Q: A tryptophan lies among the strands of this site, with phenylalanines and acidic residues for company. The target is a DUF1579 domain-containing protein from Flavobacteriaceae, possibly just one domain of it, and the binder is a nanobody.

Target: MTKTIDSRFVGKWKGSDEGKVIPGQINFWMMHRKINGTFEIIFETHYEDGTAEQFFETGNWYVIDDVFYEYRESDEQTDAYQFEFLSPQIIQFIEINSDNENLYIFKDYKLIEN

Starting binder: QVQLVESGGGVVQAGGSLRLSCAASGSIAGFSTYAWYRQAPGNVRRLVAAITRDVGVTNYEDSVRGRFTISRDNAENTVSLQMNSLKPEDTAIYYCNVSRPTRGSGSGSESWGQGTQVTVSS

This is the structural model for those sequences.
């Protein structure tokens, strides 16, 4: 299968898990996908007591057969998502789960770049 | 990769106490949450307790609330589970877990220990 770099995903994007993933926290991110197939992401995690902290990740992204793949360098794991462009500035991602469980959906909102 | 080593399991009478410990090593930068899970025979692995690394926010399953206490020592990269008032239904293999935020729901990047057996006899 051939990895492709779909230029529509390139740029700086923001999003959130809306508190639906890890108990007791809500995560926001700023994602920078580059045309060379790399990414940098900053998570800002907010906890129930009002404190927050940042986490950084890097890795690679690519598309195979209309599935979006995101590889993290830190743990060498790859996540896979179906996707839909709701507009050029909004990408909806739908998590692919091997156990056919409930779908998790999140969005990237494009940031204005110079 | 993160490596996790559990200890402190064993056999104990109902009403007794045990303290589990888990030491994390390796590529531990970036994980946000320690957790303990357990799996009784024939059942799925289920969350018991979790604690966030830097802030210390805790979460417990209902059946252990008030009896178990999760704590962490960031200088030693360890998480512990103090288990008091143990019941036969607490019998399970207990697994240490670390996770970090990701964009998906797969609990982010996770690492698991090998598990430690806890057996509570009546």
């Amino acid at each position: 299968m051939t990895k492709t770099i779909d230029s529509r995903f390139v740029g700086k994007w923001k999003g959130s898990d809306e508190g639906k993933v890890i108990p007791g926290q809500i995560n926001f991110w700023m994602m920078h996908r580059k045309i060379n197939g790399t990414f940098e992401i900053i998570f800002e995690t907010h906890y129930e007591d009002g404190t927050a902290e940042q986490f950084f990740e890097t890795g690679n992204w690519y598309v195979i057969d209309d599935v979006f793949y995101e590889y993290r360098e830190s743990d060498e794991q790859t996540d896979a998502y179906q996707f839909e462009f709701l507009s050029p500035q909004i990408i909806q991602f739908i998590e692919i789960n091997s156990d056919n469980e409930n779908l998790y959906i999140f969005k990237d909102y494009k940031l204005i770049e110079n | 990769q993160v490596q996790l080593v559990e200890s402190g399991g064993g056999v104990v009478q109902a009403g007794g106490s045990l303290r589990l410990s888990c030491a994390a090593s390796g590529s531990i930068a970036g994980f946000s949450t320690y957790a303990w899970y357990r799996q009784a025979p024939g059942n799925v692995r289920r969350l018991v307790a979790a604690i966030t690394r830097d802030v210390g926010v805790t979460n417990y399953e209902d059946s252990v609330r008030g009896r178990f206490t999760i704590s962490r020592d960031n200088a030693e990269n360890t998480v512990s589970l103090q288990m008091n008032s143990l019941k036969p239904e607490d019998t399970a293999i207990y697994y240490c877990n670390v996770s970090r935020p990701t964009r998906g729901s797969g609990s982010g990047s996770e690492s698991w220990g090998q598990g430690t057996q806890v057996t509570v006899s009546s």

What kind of evidence do we have?

A: Every structure and outcome here comes from computational prediction, not measurement. Numbering runs sequentially along each chain, without an antibody scheme. Each variant is compared with the working design, the best so far.

Q: In the binder's CDR2, Thr52 rests against target Tyr47. True or false: threonine 52 to arginine weakens predicted binding.

A: False, it strengthens it, and this becomes the working design. Arg52 keeps Tyr47 and adds contact with target Glu53, a salt bridge to Asp49 and a hydrogen bond to Thr51. Its length and positive charge probably suit this acidic patch.

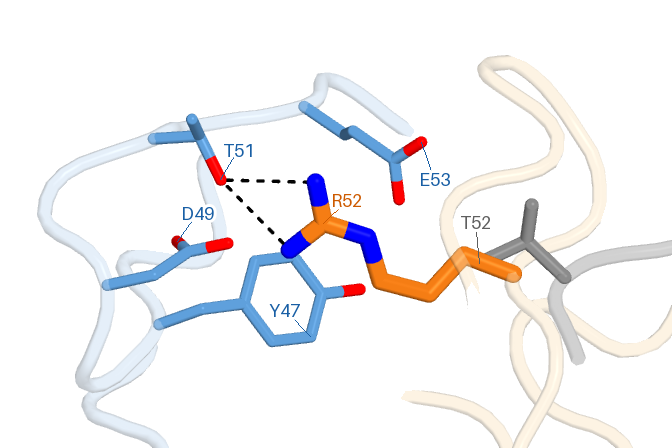
Threonine 52 to arginine beside target Tyr47, Asp49, Thr51 and Glu53, with the old side chain gray, the new one orange and target residues blue. Throughout, dashed lines are the polar contacts of just the one model drawn; a bond that most other predictions lack is treated as absent in the text.

Q: In CDR3, binder Arg103 lies against target Trp29, Met31, Ile41, Phe43 and Phe106, and forms salt bridges with Glu70 and Asp108 near the positive Arg33. With arginine 103 to methionine, would the binder hold more firmly?

A: No, about as firmly in the prediction, so arginine stays. Methionine keeps most of the hydrophobic contacts but neither salt bridge. Elsewhere, binder Tyr37 and Leu47 gain contacts while Arg52 loses several. A long, flexible chain may supply much of what this pocket needs.

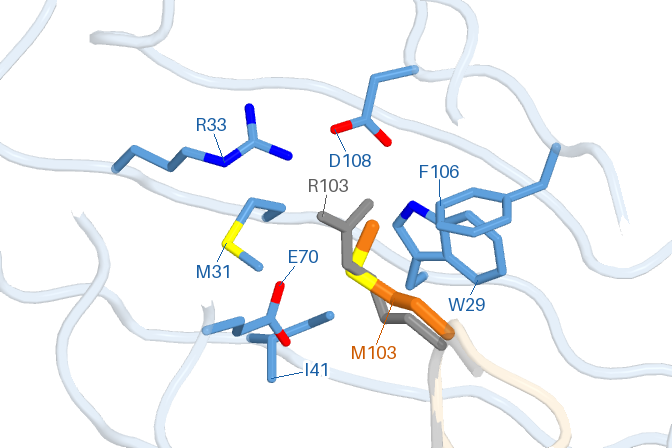
Arginine 103 to methionine, with target Trp29, Met31, Arg33, Ile41, Glu70, Phe106 and Asp108.

Q: Binder Ser105 touches target Val21 and hydrogen-bonds to Glu95 through both backbone and side chain. Is binding lost with serine 105 to asparagine?

A: No, predicted binding is preserved, and serine stays. Asparagine keeps Val21 and the backbone bond, and new contact with target Tyr104 may offset the lost side-chain bond.

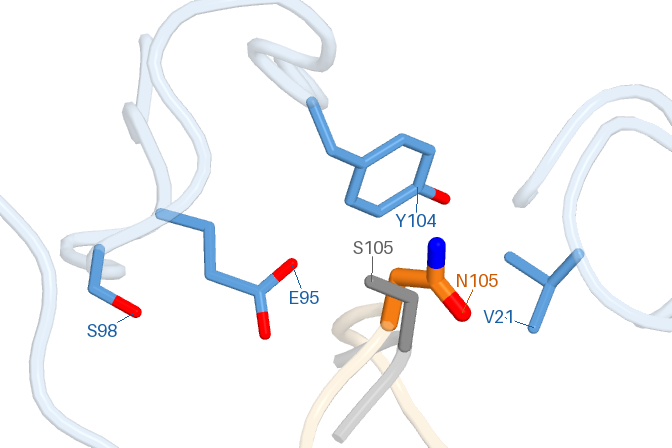
Serine 105 to asparagine, with target Val21, Glu95, Ser98 and Tyr104.

Q: Take the same serine, bonded to target Glu95. True or false: serine 105 to valine makes a weaker binder.

A: False; modelled binding barely shifts, and the working design stands. Valine makes the same contacts as asparagine, suggesting that the hydroxyl is dispensable in this setting.

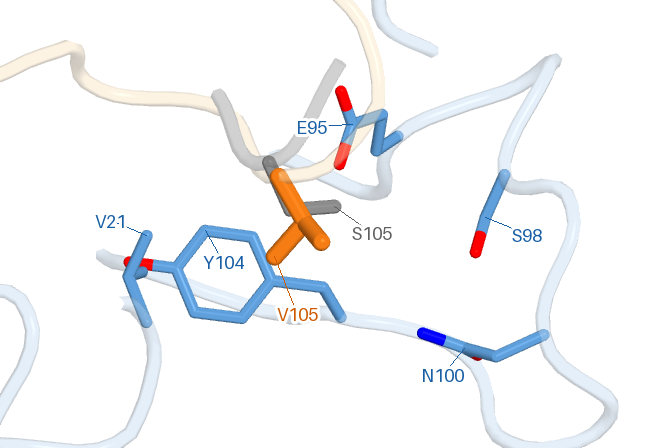
Serine 105 to valine, with target Val21, Glu95, Ser98, Asn100 and Tyr104.

Q: Binder Arg100 forms salt bridges with target Glu57 and Asp75, close to Arg72. Would arginine 100 to threonine give a firmer hold?

A: No, a looser one is predicted, so arginine remains. Threonine makes no lasting contact, presumably lacking both the reach and the charge to engage those acids.

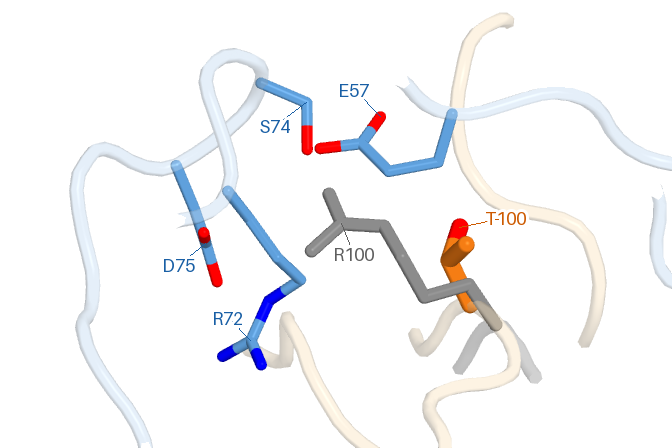
Arginine 100 to threonine, with target Glu57, Arg72, Ser74 and Asp75.

Q: Binder Gly104 makes a backbone hydrogen bond to target Tyr81. Is binding lost with glycine 104 to arginine?

A: No, predicted binding improves, and the edit joins the working design. Arg104 forms salt bridges with target Asp79 and Glu95, the likely source of the gain. The loop also adjusts: binder Arg103 takes over the Tyr81 bond and leaves Met31, while Ser105 trades target Val21 for hydrogen bonds to Ser98 and Asn100.

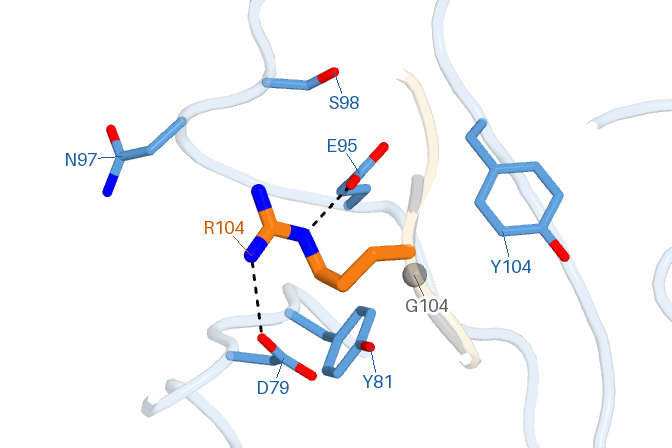
Glycine 104 to arginine, with target Asp79, Tyr81, Glu95, Asn97, Ser98 and Tyr104.

Q: In CDR1, binder Thr33 only grazes target Gln25 and Tyr47. True or false: threonine 33 to serine weakens binding.

A: True, in the prediction, so threonine is kept. Serine has no consistent contact. The missing methyl group may help position the loop, but such faint contacts explain little.

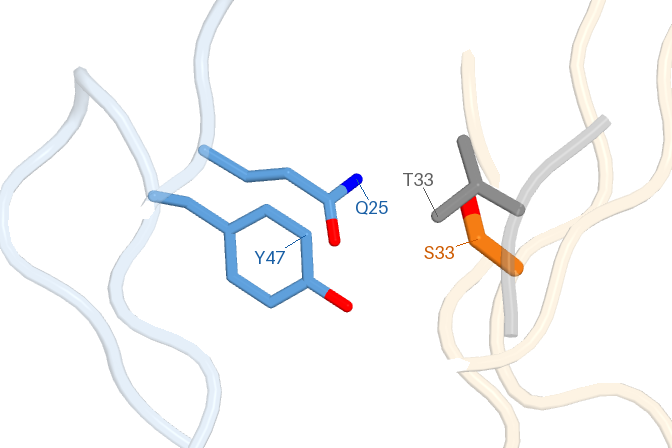
Threonine 33 to serine, with target Gln25 and Tyr47.

Q: Binder Ser105 now hydrogen-bonds to target Glu95, Ser98 and Asn100 and leans on Tyr104. Would serine 105 to glycine tighten the grip?

A: No, the computed grip is far weaker, and the edit is dropped. Glycine merely brushes its neighbours, losing even the backbone bond to Glu95, and binder Ser107 lets go of target Asp99. Since asparagine and valine are tolerated, albeit before Arg104 arrives, having a side chain to steady the loop may be what matters.

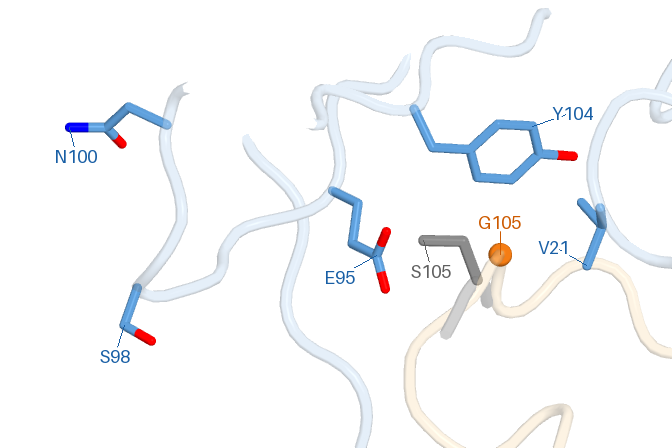
Serine 105 to glycine, with target Val21, Glu95, Ser98, Asn100 and Tyr104.

Q: Binder Arg103 occupies the pocket at target Trp29, paired with Glu70 and Asp108. Is binding lost with arginine 103 to valine?

A: Yes, predicted binding declines, so arginine stays. Valine touches only target Arg72, the binder shifts, and its Arg104 loses target Asp79. Although hydrophobic like methionine, valine is probably too short to fill the pocket.

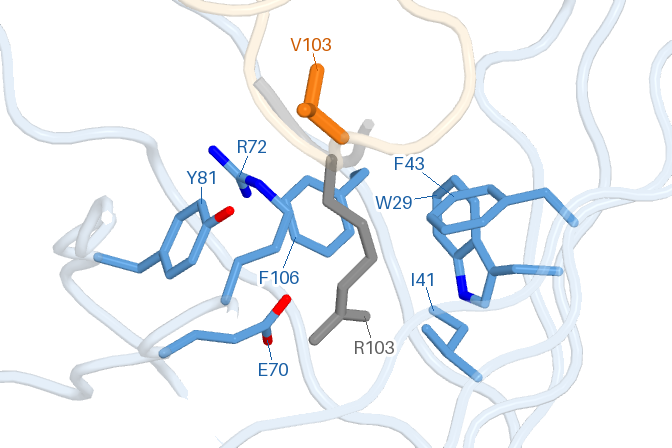
Arginine 103 to valine, with target Trp29, Ile41, Phe43, Glu70, Arg72, Tyr81 and Phe106.

Q: Binder Asp54, in CDR2, has no stable contact in the working design. True or false: aspartate 54 to arginine makes a weaker binder.

A: False, it is predicted to be stronger, and the edit is carried forward. Arg54 forms a salt bridge with target Glu53, hydrogen-bonds to the Gln54 backbone and lies against Phe55. The aspartate sits near Glu53 in the starting design, so reversing its charge plausibly turns repulsion into attraction.

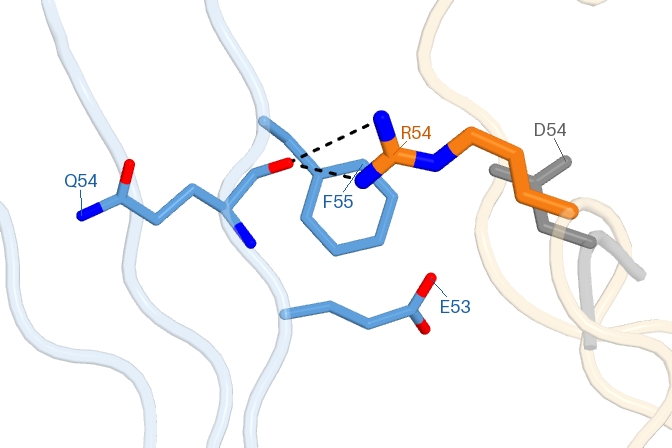
Aspartate 54 to arginine, with target Glu53, Gln54 and Phe55.

Q: Binder Ser109, in CDR3, lightly touches target Val21 and Ile22. With serine 109 to alanine, would the binder hold more firmly?

A: Yes, more firmly in the model, and alanine enters the working design. It touches the same pair just as lightly. Losing a hydroxyl may suit these hydrophobic neighbours, but the contacts do not explain the gain.

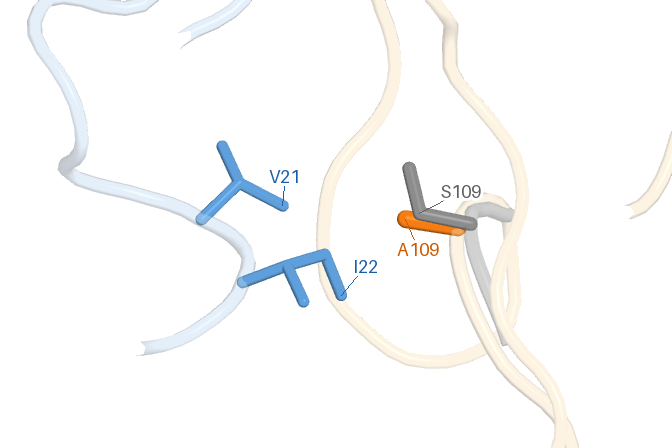
Serine 109 to alanine, with target Val21 and Ile22.

Q: Binder Pro101 sits against target Phe43 and Phe55. Is binding lost with proline 101 to asparagine?

A: Yes, predicted binding falls, and proline is retained. Asparagine still touches both rings and even adds hydrogen bonds to target Asn27 and Thr45. Those apparently cannot compensate for losing proline's rigidity and nonpolar surface.

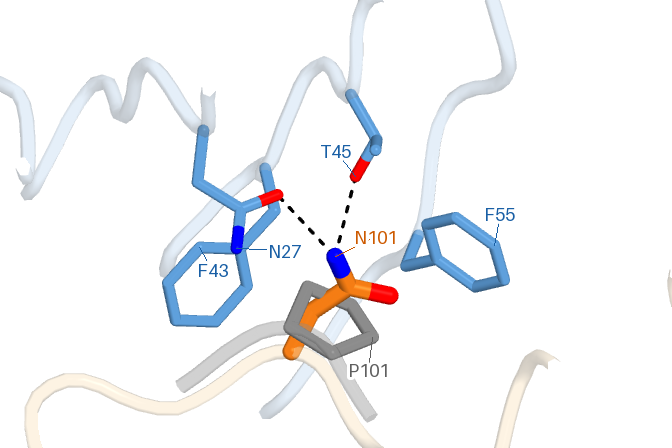
Proline 101 to asparagine, with target Asn27, Phe43, Thr45 and Phe55.

Q: Binder Arg103 still spans the target's hydrophobic pocket and its two acids. True or false: arginine 103 to histidine weakens binding.

A: True, modelled binding becomes far weaker, so the edit is discarded. Histidine sits outside the pocket, hydrogen-bonded to target Arg72, and the binder moves. A short, mostly neutral ring seems unable to replace either the packing or the salt bridges.

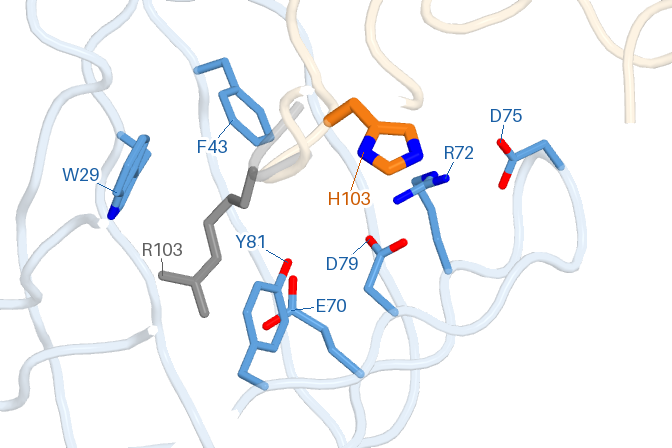
Arginine 103 to histidine, with target Trp29, Phe43, Glu70, Arg72, Asp75, Asp79 and Tyr81.

Q: Starting from that same arginine against target Trp29 and Phe106, would arginine 103 to glycine give a firmer hold?

A: No, a much weaker one is predicted, and the working design is unchanged. Glycine makes only a backbone bond to target Tyr104. Binder Arg104 moves toward target Trp29, Met31 and Arg33, but appears to be a poor substitute in the vacated pocket.

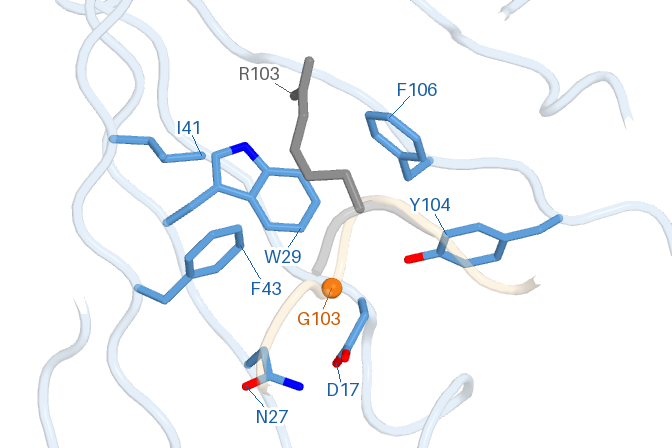
Arginine 103 to glycine, with target Asp17, Asn27, Trp29, Ile41, Phe43, Tyr104 and Phe106.

Q: Binder Arg103's neighbours include the target rings of Trp29, Phe43 and Phe106. Is binding lost with arginine 103 to tyrosine?

A: Yes, predicted binding drops sharply, so arginine stays. Tyrosine touches target Asn27, Trp29 and Phe43 and hydrogen-bonds to Thr45, but misses Ile41, Phe106 and both acids. The binder shifts, and its Arg104 loses target Asp79. A rigid ring probably cannot follow the path that arginine and methionine take.

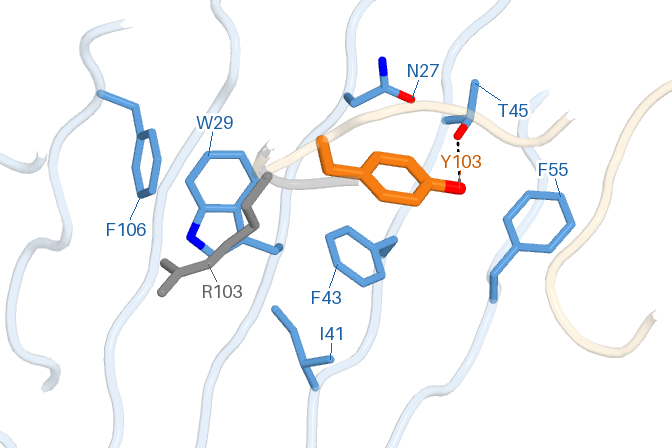
Arginine 103 to tyrosine, with target Asn27, Trp29, Ile41, Phe43, Thr45, Phe55 and Phe106.

Q: Binder Arg100 pairs with target Glu57 and Asp75. True or false: arginine 100 to tyrosine makes a weaker binder.

A: True, according to the prediction, and it is not kept. Tyrosine only skims target Ile22, the binder repositions, and its Arg103 loses target Trp29. As with threonine, the missing salt bridges are the likely cause.

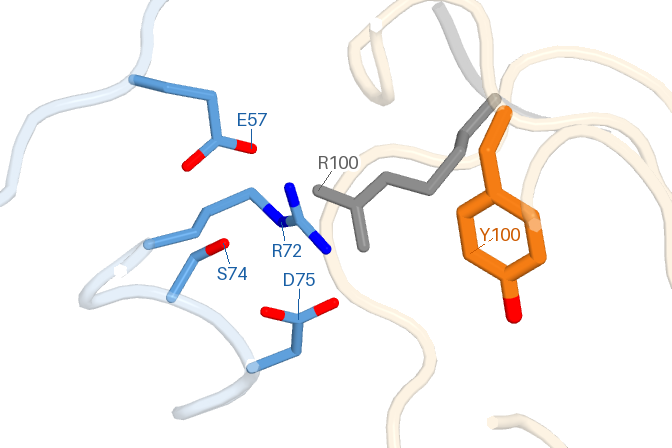
Arginine 100 to tyrosine, with target Glu57, Arg72, Ser74 and Asp75.

Q: Which design comes out best overall?

A: The one combining threonine 52 to arginine, glycine 104 to arginine, aspartate 54 to arginine and serine 109 to alanine. It is predicted to bind far better than the start, with a confidently modelled interface. In that model, target Glu53 pairs with binder Arg52 rather than Arg54, and binder Thr33 hydrogen-bonds to target Gln25.

Final binder: QVQLVESGGGVVQAGGSLRLSCAASGSIAGFSTYAWYRQAPGNVRRLVAAIRRRVGVTNYEDSVRGRFTISRDNAENTVSLQMNSLKPEDTAIYYCNVSRPTRRSGSGAESWGQGTQVTVSS

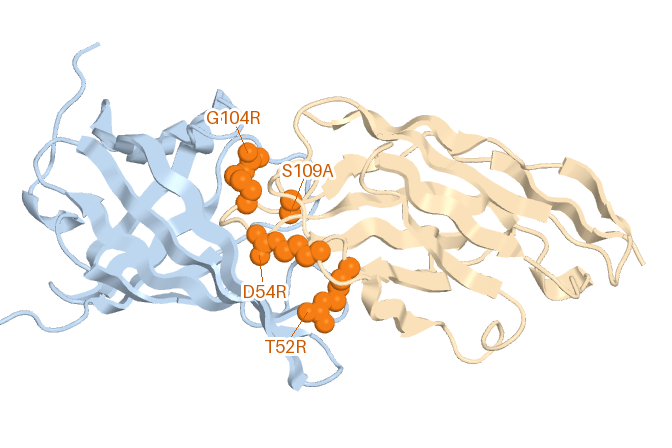
The final complex, with the target pale blue, the binder pale orange and side chains that differ from the start as orange spheres.

Q: What does this target want from a binder?

A: The predictions favor a long, flexible side chain, arginine or methionine, at binder position 103, filling the pocket of target Trp29, Ile41, Phe43 and Phe106. Around it they favor arginines that reach the target's acids: position 100 for Glu57 and Asp75, 104 for Asp79 and Glu95, and 52 and 54 for the patch around Asp49 and Glu53.

They also favor proline at 101, a modest side chain at 105 and, for less clear reasons, threonine at 33 and alanine at 109. They argue against short or ring-shaped residues at 103, glycine at 105, losing the charge at 100 and an acid at 54. Extra hydrogen bonds alone, as with asparagine at 101, do not ensure better predicted binding.